Q: What is the starting design, and how does it sit? The target is a bifunctional deaminase-reductase domain-containing protein, or possibly one domain of it.

Target sequence: MSNKVVLYIAMSLDGYIARKDGSVDWLFDVEGDGGDNGYAAFYQTIGTVVMGRTTYEDVLKLSEDFPYADRPTYVLSRSEQPPAPHVQFTTEPVESLIPHLQQASDADVWIVGGGQVVQAVMEKRLLHEIEVAIIPKILGEGIPLFPEGIVPSNLKMMGTQTLGQIISIRYQVQI

Starting binder: ESSFEKQFNKIYKYMKENGMSEEDLEFIEKEFEKPKKGGDEEEVSSFLFFLFILALIFLAANRQ

A model of the two together, with the target as the first chain:
């Protein structure tokens, strides 16, 4: 079986990943499973990590230790970059890079973000699976996971998991 | 200072530097300091993971 290219994200019931004003309360006042809400199990399915340069820079600033040090990690950049610990920079476009990584990886390829990388991967029909945690909130507005104009896609539900008040759903993206 | 406190402090500092309001910073600080159900390490790790993800989202949104 071929490795999948996957997105792993949380959103409100009405499809937002963030409030416009940046307030954070909606994610923290919900009852989960009392543990990591399935993250360790998800991460065990991942062989390769991919992110944009801005996301990489934020990860470095937010982390004591690089959180993906035990996986090959690729950082997309428009220009050549000097070597750095734990990552390989690349100027390859996603339509060349992602199929190569999918073939070479020991397991699934995780697209961490940012939004431009995710959008590009979706527009090139390179995204295979979405694992989404539905937070039991209606935000009414915010930053959508799927902005208006995103490429239409059909989804097949592959499984669900209840994590306290959170429902995690794994969807296969139909080509 | 524990490894969890170091991790929280890095997130807190960077969010503050990038314009998170004092109200929101107080909120996440209060949430970090609350007693956690179950094992301390597992719940604290889960909290820090979600805060990390939320921080990435906030930073992306703040740049637009």
């Amino acid at each position: 079986m071929s490795n999948k290219v996957v997105l792993y994200i949380a959103m409100s019931l009405d499809g937002y990943i963030a409030r416009k004003d940046g307030s954070v309360d909606w994610l923290f006042d919900v009852e989960g499973d009392g543990g990591d809400n399935g993250y360790a199990a998800f991460y065990q399915t991942i062989g390769t990590v991919v992110m944009g340069r801005t996301t990489y820079e934020d990860v470095l600033k937010l982390s004591e230790d690089f959180p993906y040090a035990d996986r090959p990690t690729y950082v997309l950049s428009r220009s050549e970059q000097p070597p750095a610990p734990h990552v390989q920079f690349t100027t390859e476009p996603v339509e060349s890079l992602i199929p190569h990584l999918q073939q070479a990886s020991d397991a699934d390829v995780w697209i961490v973000g940012g939004g431009q990388v995710v959008q590009a991967v979706m527009e090139k029909r390179l995204l295979h699976e979405i694992e989404v945690a539905i937070i039991p909130k209606i935000l009414g507005e915010g930053i959508p996971l799927f902005p208006e104009g995103i490429v239409p896609s059909n989804l097949k539900m592959m499984g669900t998991q209840t994590l306290g008040q959170i429902i995690s759903i794994r969807y296969q993206v139909q080509i | 200072e524990s490894s969890f406190e170091k991790q929280f402090n890095k997130i807190y500092k960077y969010m503050k530097e990038n314009g998170m309001s004092e109200e929101d910073l107080e909120f996440i600080e209060k949430e970090f300091e609350k007693p956690k159900k179950g094992g301390d390490e597992e719940e604290v790790s889960s909290f820090l993971f979600f805060l990390f993800i939320l921080a990435l989202i906030f930073l992306a949104a703040n740049r637009q």

A: The binder is a 64-residue minibinder with three helices. In helix 1, Gln7 and Lys10 hydrogen-bond to the backbone of the target's Leu62 to Glu64 stretch, and Tyr14 hydrogen-bonds to target Asp58. Helix 2 rests Phe27 and Ile28 against target Phe28. Helix 3 lays mostly hydrophobic side chains on the target, notably around its Leu62, and ends with Arg63 in a salt bridge to target Asp58. Every structure and effect here is computed, and none has been confirmed by experiment.

Q: What does the change K37W do?

A: It is predicted to diminish binding sharply. The binder's Lys37 lies in a loop with no steady target contact, and the tryptophan mutant has no reliable placement on the target. The contacts do not explain the loss.

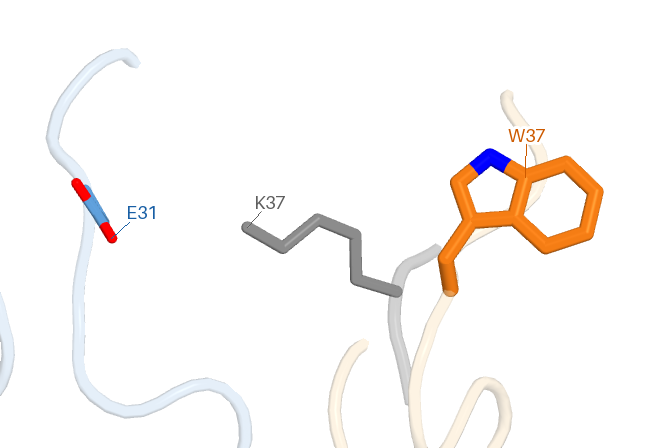
K37W overlaid on the earlier pose near target Glu31, with the old side chain gray, the new one orange and target residues blue. Here and below, any dashes link polar atoms that lie close in one sampled model; the text follows the consensus of the predictions, so the two can differ.

Q: What about R63K, near the end of helix 3?

A: The modelled interface deteriorates badly. Arg63 lies against target Thr54 and pairs with target Asp58, whereas the lysine mutant finds no dependable pose. Both side chains are positive, so arginine's reach and broad hydrogen-bonding group probably matter as well as its charge.

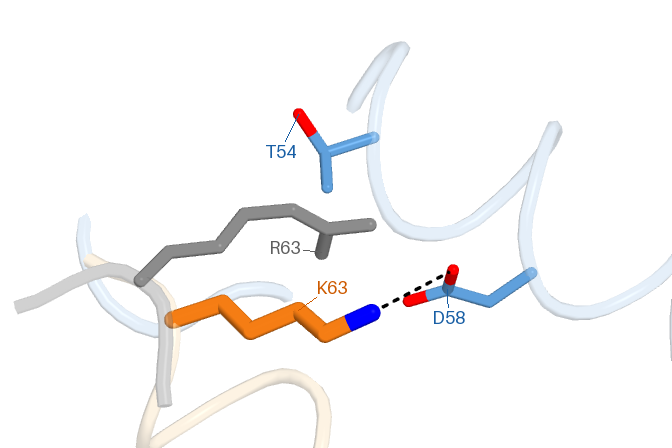
R63K with target Thr54 and Asp58.

Q: How does A61V fare, in the same helix?

A: It is predicted to diminish binding greatly. Ala61 only grazes target Ile143, and with valine the binder's placement becomes uncertain. A branched side chain may need more room than this spot offers, and valine also suits a helix less well.

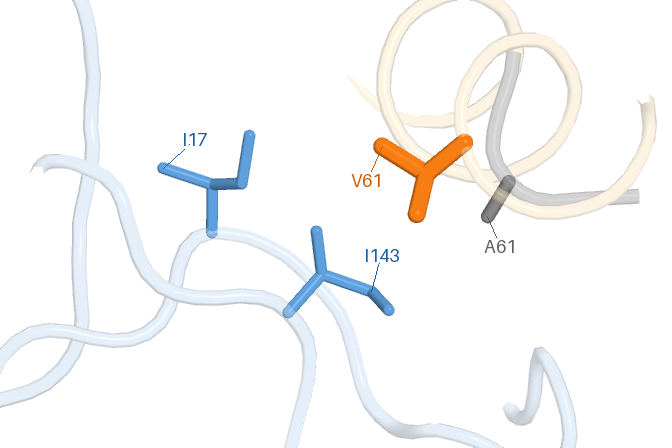
A61V overlaid on the earlier pose, beside target Ile17 and Ile143.

Q: And D24T, in helix 2?

A: The modelled interface improves, making this mutant the running best. Asp24 brushes target Ser23, while threonine lightly touches target Phe28. An uncharged side chain with a methyl group may be a better neighbour for that ring, though the contact is faint.

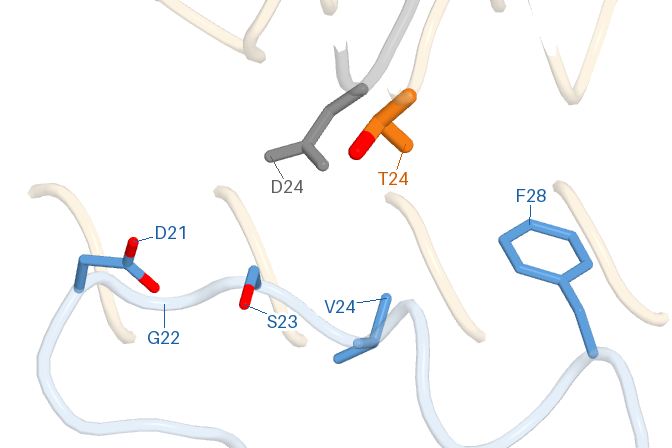
D24T with target Asp21, Gly22, Ser23, Val24 and Phe28.

Q: What happens when N62R is added?

A: It is predicted to boost binding, and it joins Thr24 in the running best. Like the asparagine, the arginine only skims target Asp21, although its positive charge may suit that acidic neighbour. Elsewhere, binder Thr24 settles against target Phe28 and binder Gln64 meets target Ile143, while binder Leu51 leaves Phe28. The gain may come partly from this resettling.

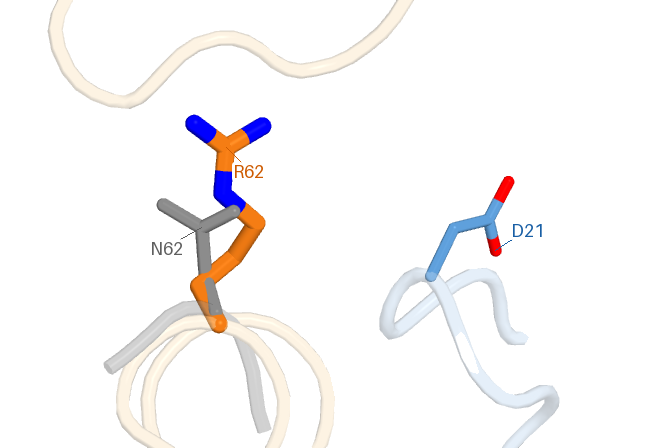
N62R with target Asp21.

Q: What comes of P35Q, in a binder loop?

A: The modelled interface deteriorates severely. Pro35 has no lasting contact with the target, yet the glutamine mutant cannot be placed with confidence. Proline restricts the backbone, so it may help hold the helices in position, but the contacts offer no explanation.

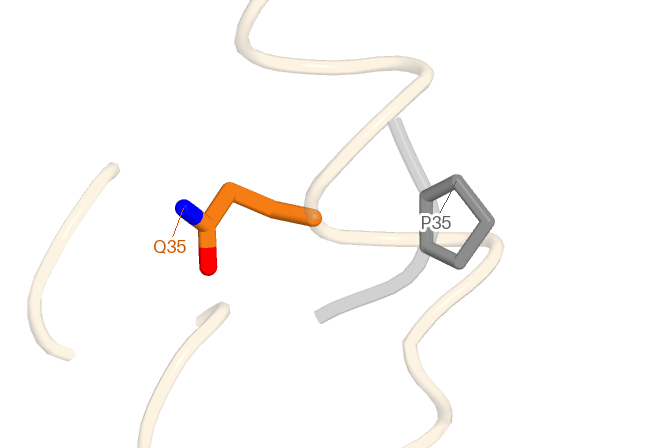
P35Q overlaid on the earlier pose, with no target residue close enough to draw.

Q: What do T24L, S46Y and F49W do together?

A: They are predicted to diminish binding heavily. In the running best, Thr24 touches target Phe28, Ser46 touches target Gly35, and Phe49 rests on target Tyr39. With all three enlarged, no convincing pose emerges. Crowding is plausible, but no single change can be blamed.

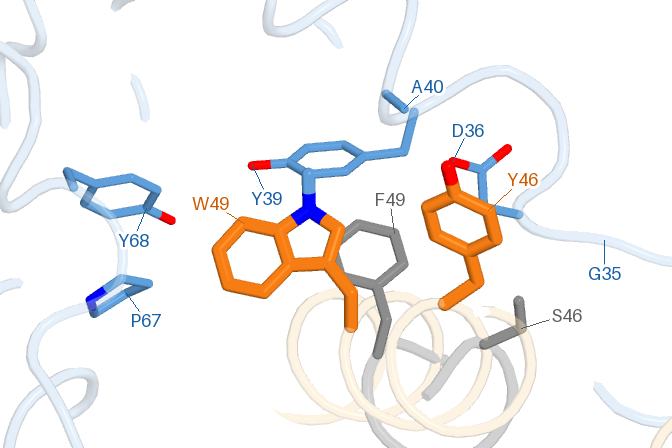
F49W and S46Y with target Gly35, Asp36, Tyr39, Ala40, Pro67 and Tyr68.

Q: How does L59M compare, in helix 3?

A: Predicted binding is about the same, so Leu59 stays. Leucine lies against target Asp58 and Leu62, and methionine keeps only the Asp58 contact. A flexible, nonpolar side chain of similar size seems an adequate substitute.

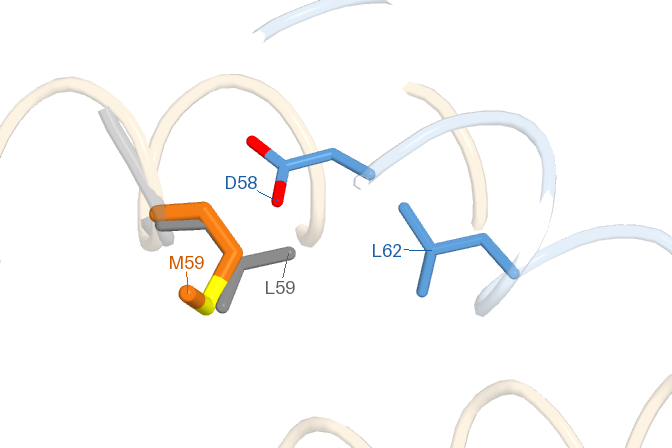
L59M with target Asp58 and Leu62.

Q: And F27V, in helix 2?

A: The modelled interface is essentially unchanged, and the running best keeps Phe27. Valine touches target Phe28 just as phenylalanine does, which suggests that this contact does not depend on pairing aromatic rings.

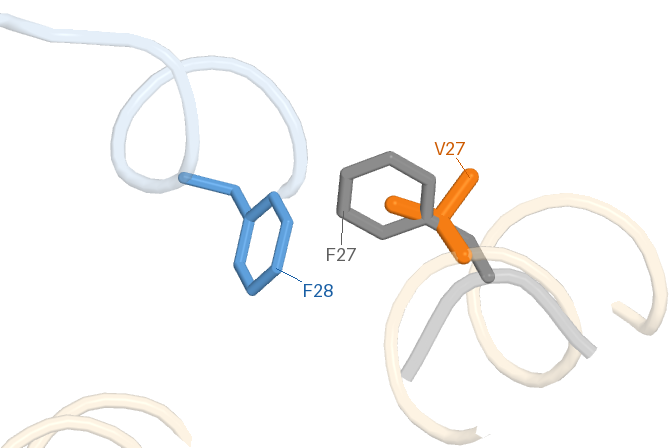
F27V with target Phe28.

Q: What is the effect of combining K6A, Y14F and L59Y?

A: The modelled interface deteriorates drastically. Beforehand, Lys6 leans on target Glu64, Leu59 on target Asp58 and Leu62, and Tyr14 on target Asp58, Lys61 and Leu62. The mutant has no trustworthy pose. Phenylalanine lacks the hydroxyl for Tyr14's hydrogen bond to Asp58, but the shorter residue at 6 or the bulkier one at 59 could also be responsible.

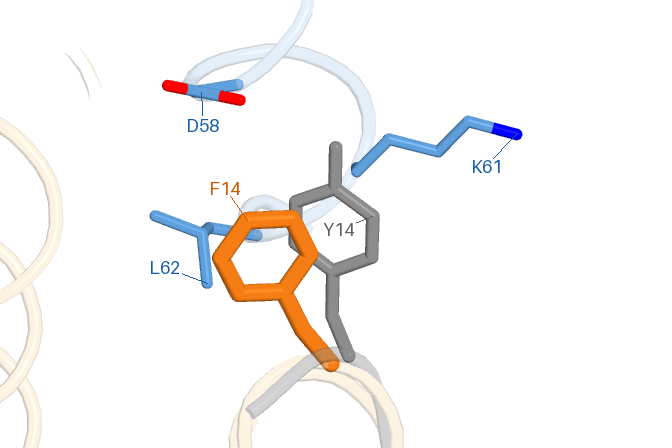
Y14F overlaid on the earlier pose, with target Asp58, Lys61 and Leu62.

Q: What does F49N do, in helix 3?

A: It is predicted to boost binding and is carried into the running best. Asparagine keeps the contact with target Tyr39. The binder's Lys10, Thr24 and Ser46 gain contacts with target Leu62, Asp25 and Asp36 respectively. Meanwhile binder Phe50 leaves target Leu27 and Phe28, and binder Leu54 leaves target Val24. A smaller, polar residue may let the helix sit more comfortably beside the target's Asp36 loop.

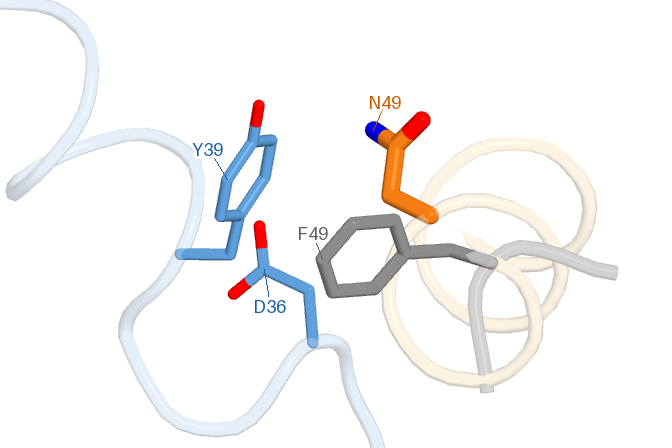
F49N with target Asp36 and Tyr39.

Q: What about A61S?

A: The modelled interface deteriorates markedly. Ala61 now sits against target Gly22, and serine does too, though binder Thr24 loses target Asp25. Those contacts hardly account for so large an effect. Since valine is also unfavorable here, the position seems to prefer something very small, nonpolar and helix-friendly.

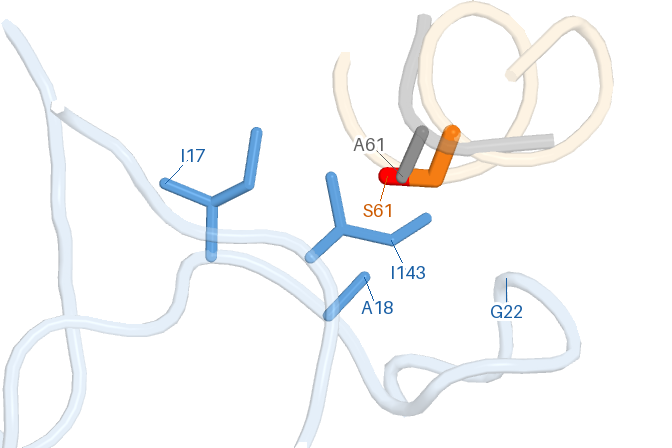
A61S with target Ile17, Ala18, Gly22 and Ile143.

Q: How does Y14S turn out, in helix 1?

A: It is predicted to diminish binding substantially. Serine hydrogen-bonds to the backbone of target Lys61, but gives up tyrosine's bond to target Asp58 and its packing across Asp58, Lys61 and Leu62. Binder Arg63 ends up near the like charge of target Lys61, while binder Ser46 and Ile57 lose target Gly35 and Ile9. A short side chain apparently cannot replace a ring that both covers this surface and reaches the aspartate.

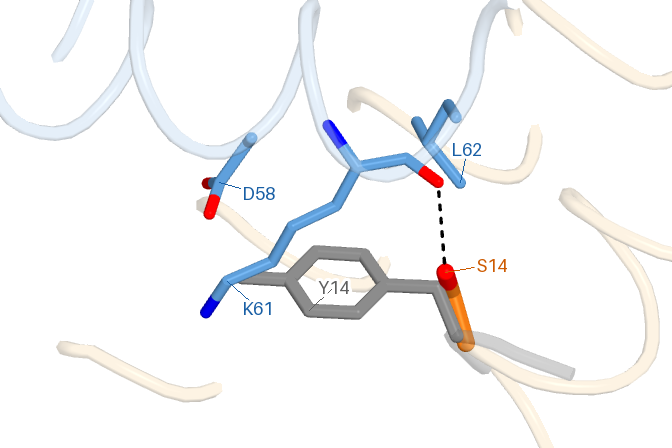
Y14S with target Asp58, Lys61 and Leu62.

Q: And I57W, in helix 3?

A: The modelled interface deteriorates. Ile57 rests on Ile9 in a target strand, and tryptophan spreads over target Tyr8, Ile9 and Ala10. The wider contact brings no benefit, perhaps because the big ring keeps the rest of the helix from seating well.

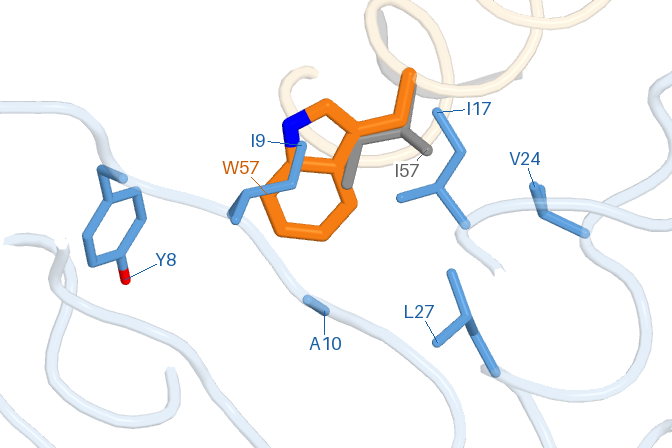
I57W with target Tyr8, Ile9, Ala10, Ile17, Val24 and Leu27.

Q: What follows from K6Y, in helix 1?

A: It is predicted to diminish binding by a wide margin. Lys6 lies along target Glu64, which tyrosine scarcely reaches. Farther off, binder Ile57 loses target Ile9, and binder Arg62 loses a hydrogen bond it has by now formed with the backbone of target Asp21. Removing a positive charge beside the glutamate may contribute, and the distant losses suggest that the whole binder shifts.

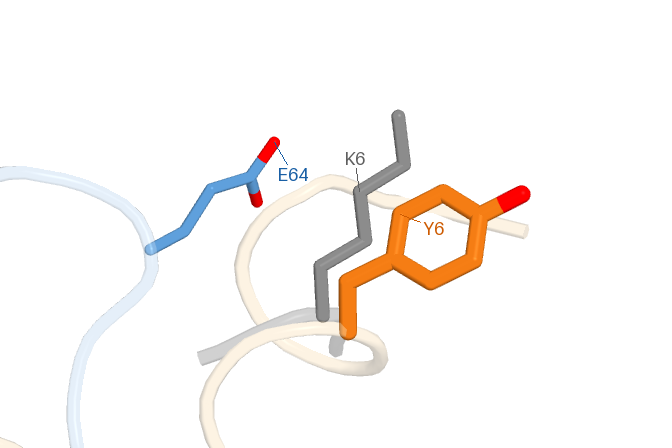
K6Y with target Glu64.

Q: How does I57F fare?

A: The modelled interface deteriorates. Phenylalanine keeps isoleucine's contact with target Ile9 and adds target Ala10, but binder Ala61 comes away from target Gly22. As with tryptophan, an aromatic ring may be too bulky for this recess, so Ile57 stays.

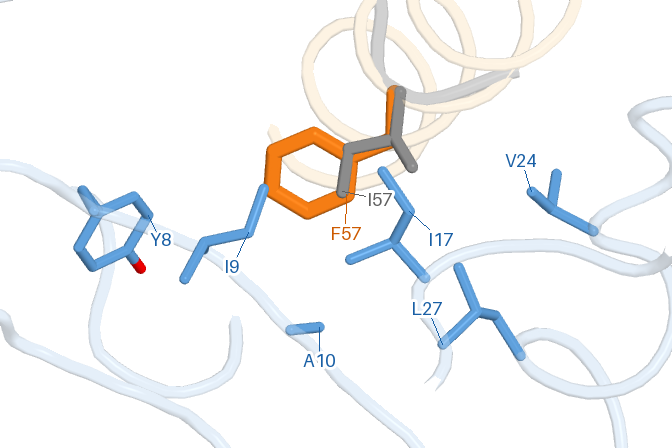
I57F with target Tyr8, Ile9, Ala10, Ile17, Val24 and Leu27.

Q: What do S3K, K10R and F52I do as a set?

A: They are predicted to boost binding greatly, and all three enter the running best. Position 3 has no steady target contact before or after. Arg10 keeps lysine's packing on target Leu62, Ser63 and Glu64, but hydrogen-bonds to the backbone of target Leu60 and Lys61 instead of Ser63. Ile52 retains only target Pro67, where phenylalanine also touched Val59, Leu62 and Ser63.

Elsewhere, binder Gln7 trades its bond to the target's Glu64 backbone for one to Ser63, and binder Lys6 leaves Glu64. Binder Ser46 leaves target Gly35 and hydrogen-bonds to target Asp36, which binder Phe50 now touches too. Arginine may cap the exposed carbonyls at the end of the target helix, and isoleucine may make room, but their contributions cannot be separated.

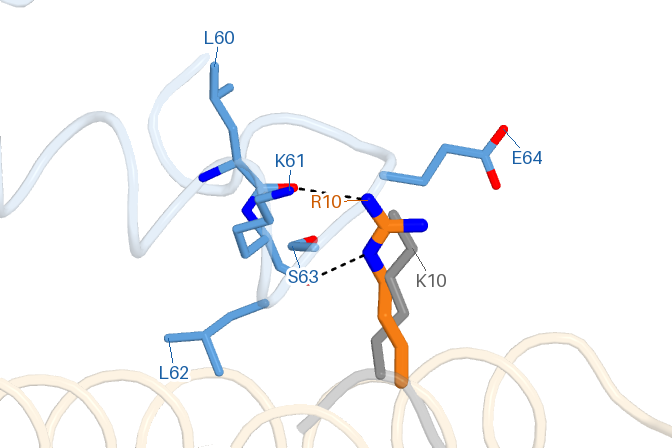
K10R with target Leu60, Lys61, Leu62, Ser63 and Glu64.

Q: What about L54V, in helix 3?

A: Predicted binding holds roughly steady, and Leu54 is retained. Both leucine and valine rest on target Phe28, so a somewhat shorter hydrophobic side chain appears sufficient.

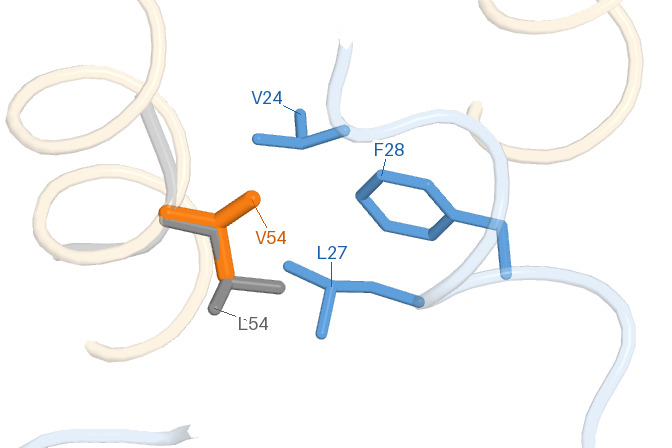
L54V with target Val24, Leu27 and Phe28.

Q: And L59F?

A: It is predicted to diminish binding, so the running best stands. Phenylalanine touches target Asp58 and Leu62 as leucine does. Binder Lys37 gains a hydrogen bond to the backbone of target Asp33, but binder Tyr14 stops packing on Asp58. The rigid ring may crowd that tyrosine in a way that flexible methionine does not.

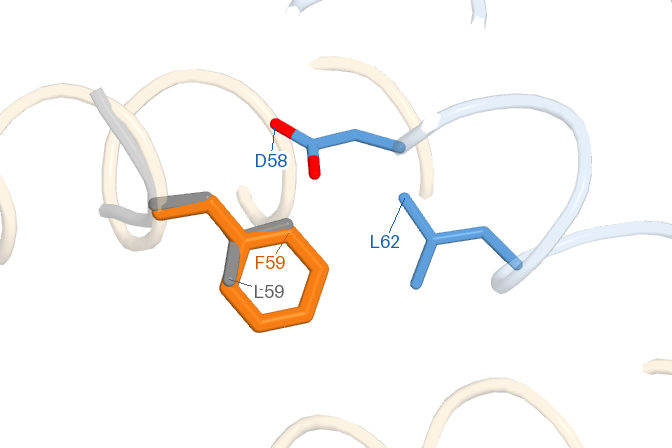
L59F with target Asp58 and Leu62.

Q: Which design comes out best overall?

A: The one carrying S3K, K10R, D24T, F49N, F52I and N62R. Its modelled interface is much improved over the start, and its pose is predicted with confidence.

Final binder: ESKFEKQFNRIYKYMKENGMSEETLEFIEKEFEKPKKGGDEEEVSSFLNFLIILALIFLAARRQ

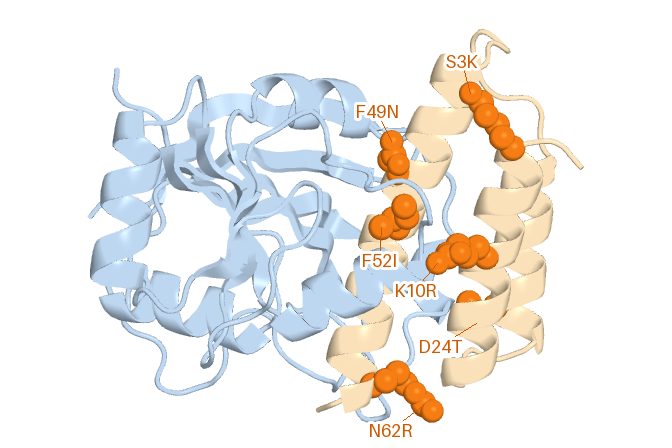
The whole final complex, with the target pale blue, the binder pale orange and the side chains that differ from the start as orange spheres.

Q: What does this target want from a binder?

A: The predictions favor a close fit around the target helix bearing Asp58 and Leu62. Binder Tyr14 and Arg63 engage Asp58, and neither serine at 14 nor lysine at 63 can stand in. Binder Ile11, Ala55, Leu56 and Leu59 give Leu62 a nonpolar cover, with methionine tolerated at 59. Gln7 and Arg10 offer hydrogen bonds to the end of that helix, though Arg10 is supported only as part of a set with Lys3 and Ile52.

Target Phe28 takes hydrophobic neighbours, and valine serves at either binder position 27 or 54. On the binder, the predictions also prefer threonine to aspartate at 24, asparagine to phenylalanine at 49 beside target Tyr39, and arginine to asparagine at 62 beside target Asp21. They favor keeping isoleucine at 57 against target Ile9 and alanine at 61 against target Gly22.

They disfavor aromatic rings at binder positions 6, 57 and 59, even where a ring touches more of the target. They also warn against treating the loop as free to vary, since replacing Pro35 with glutamine or Lys37 with tryptophan is very costly in the models, although neither starts with a steady target contact.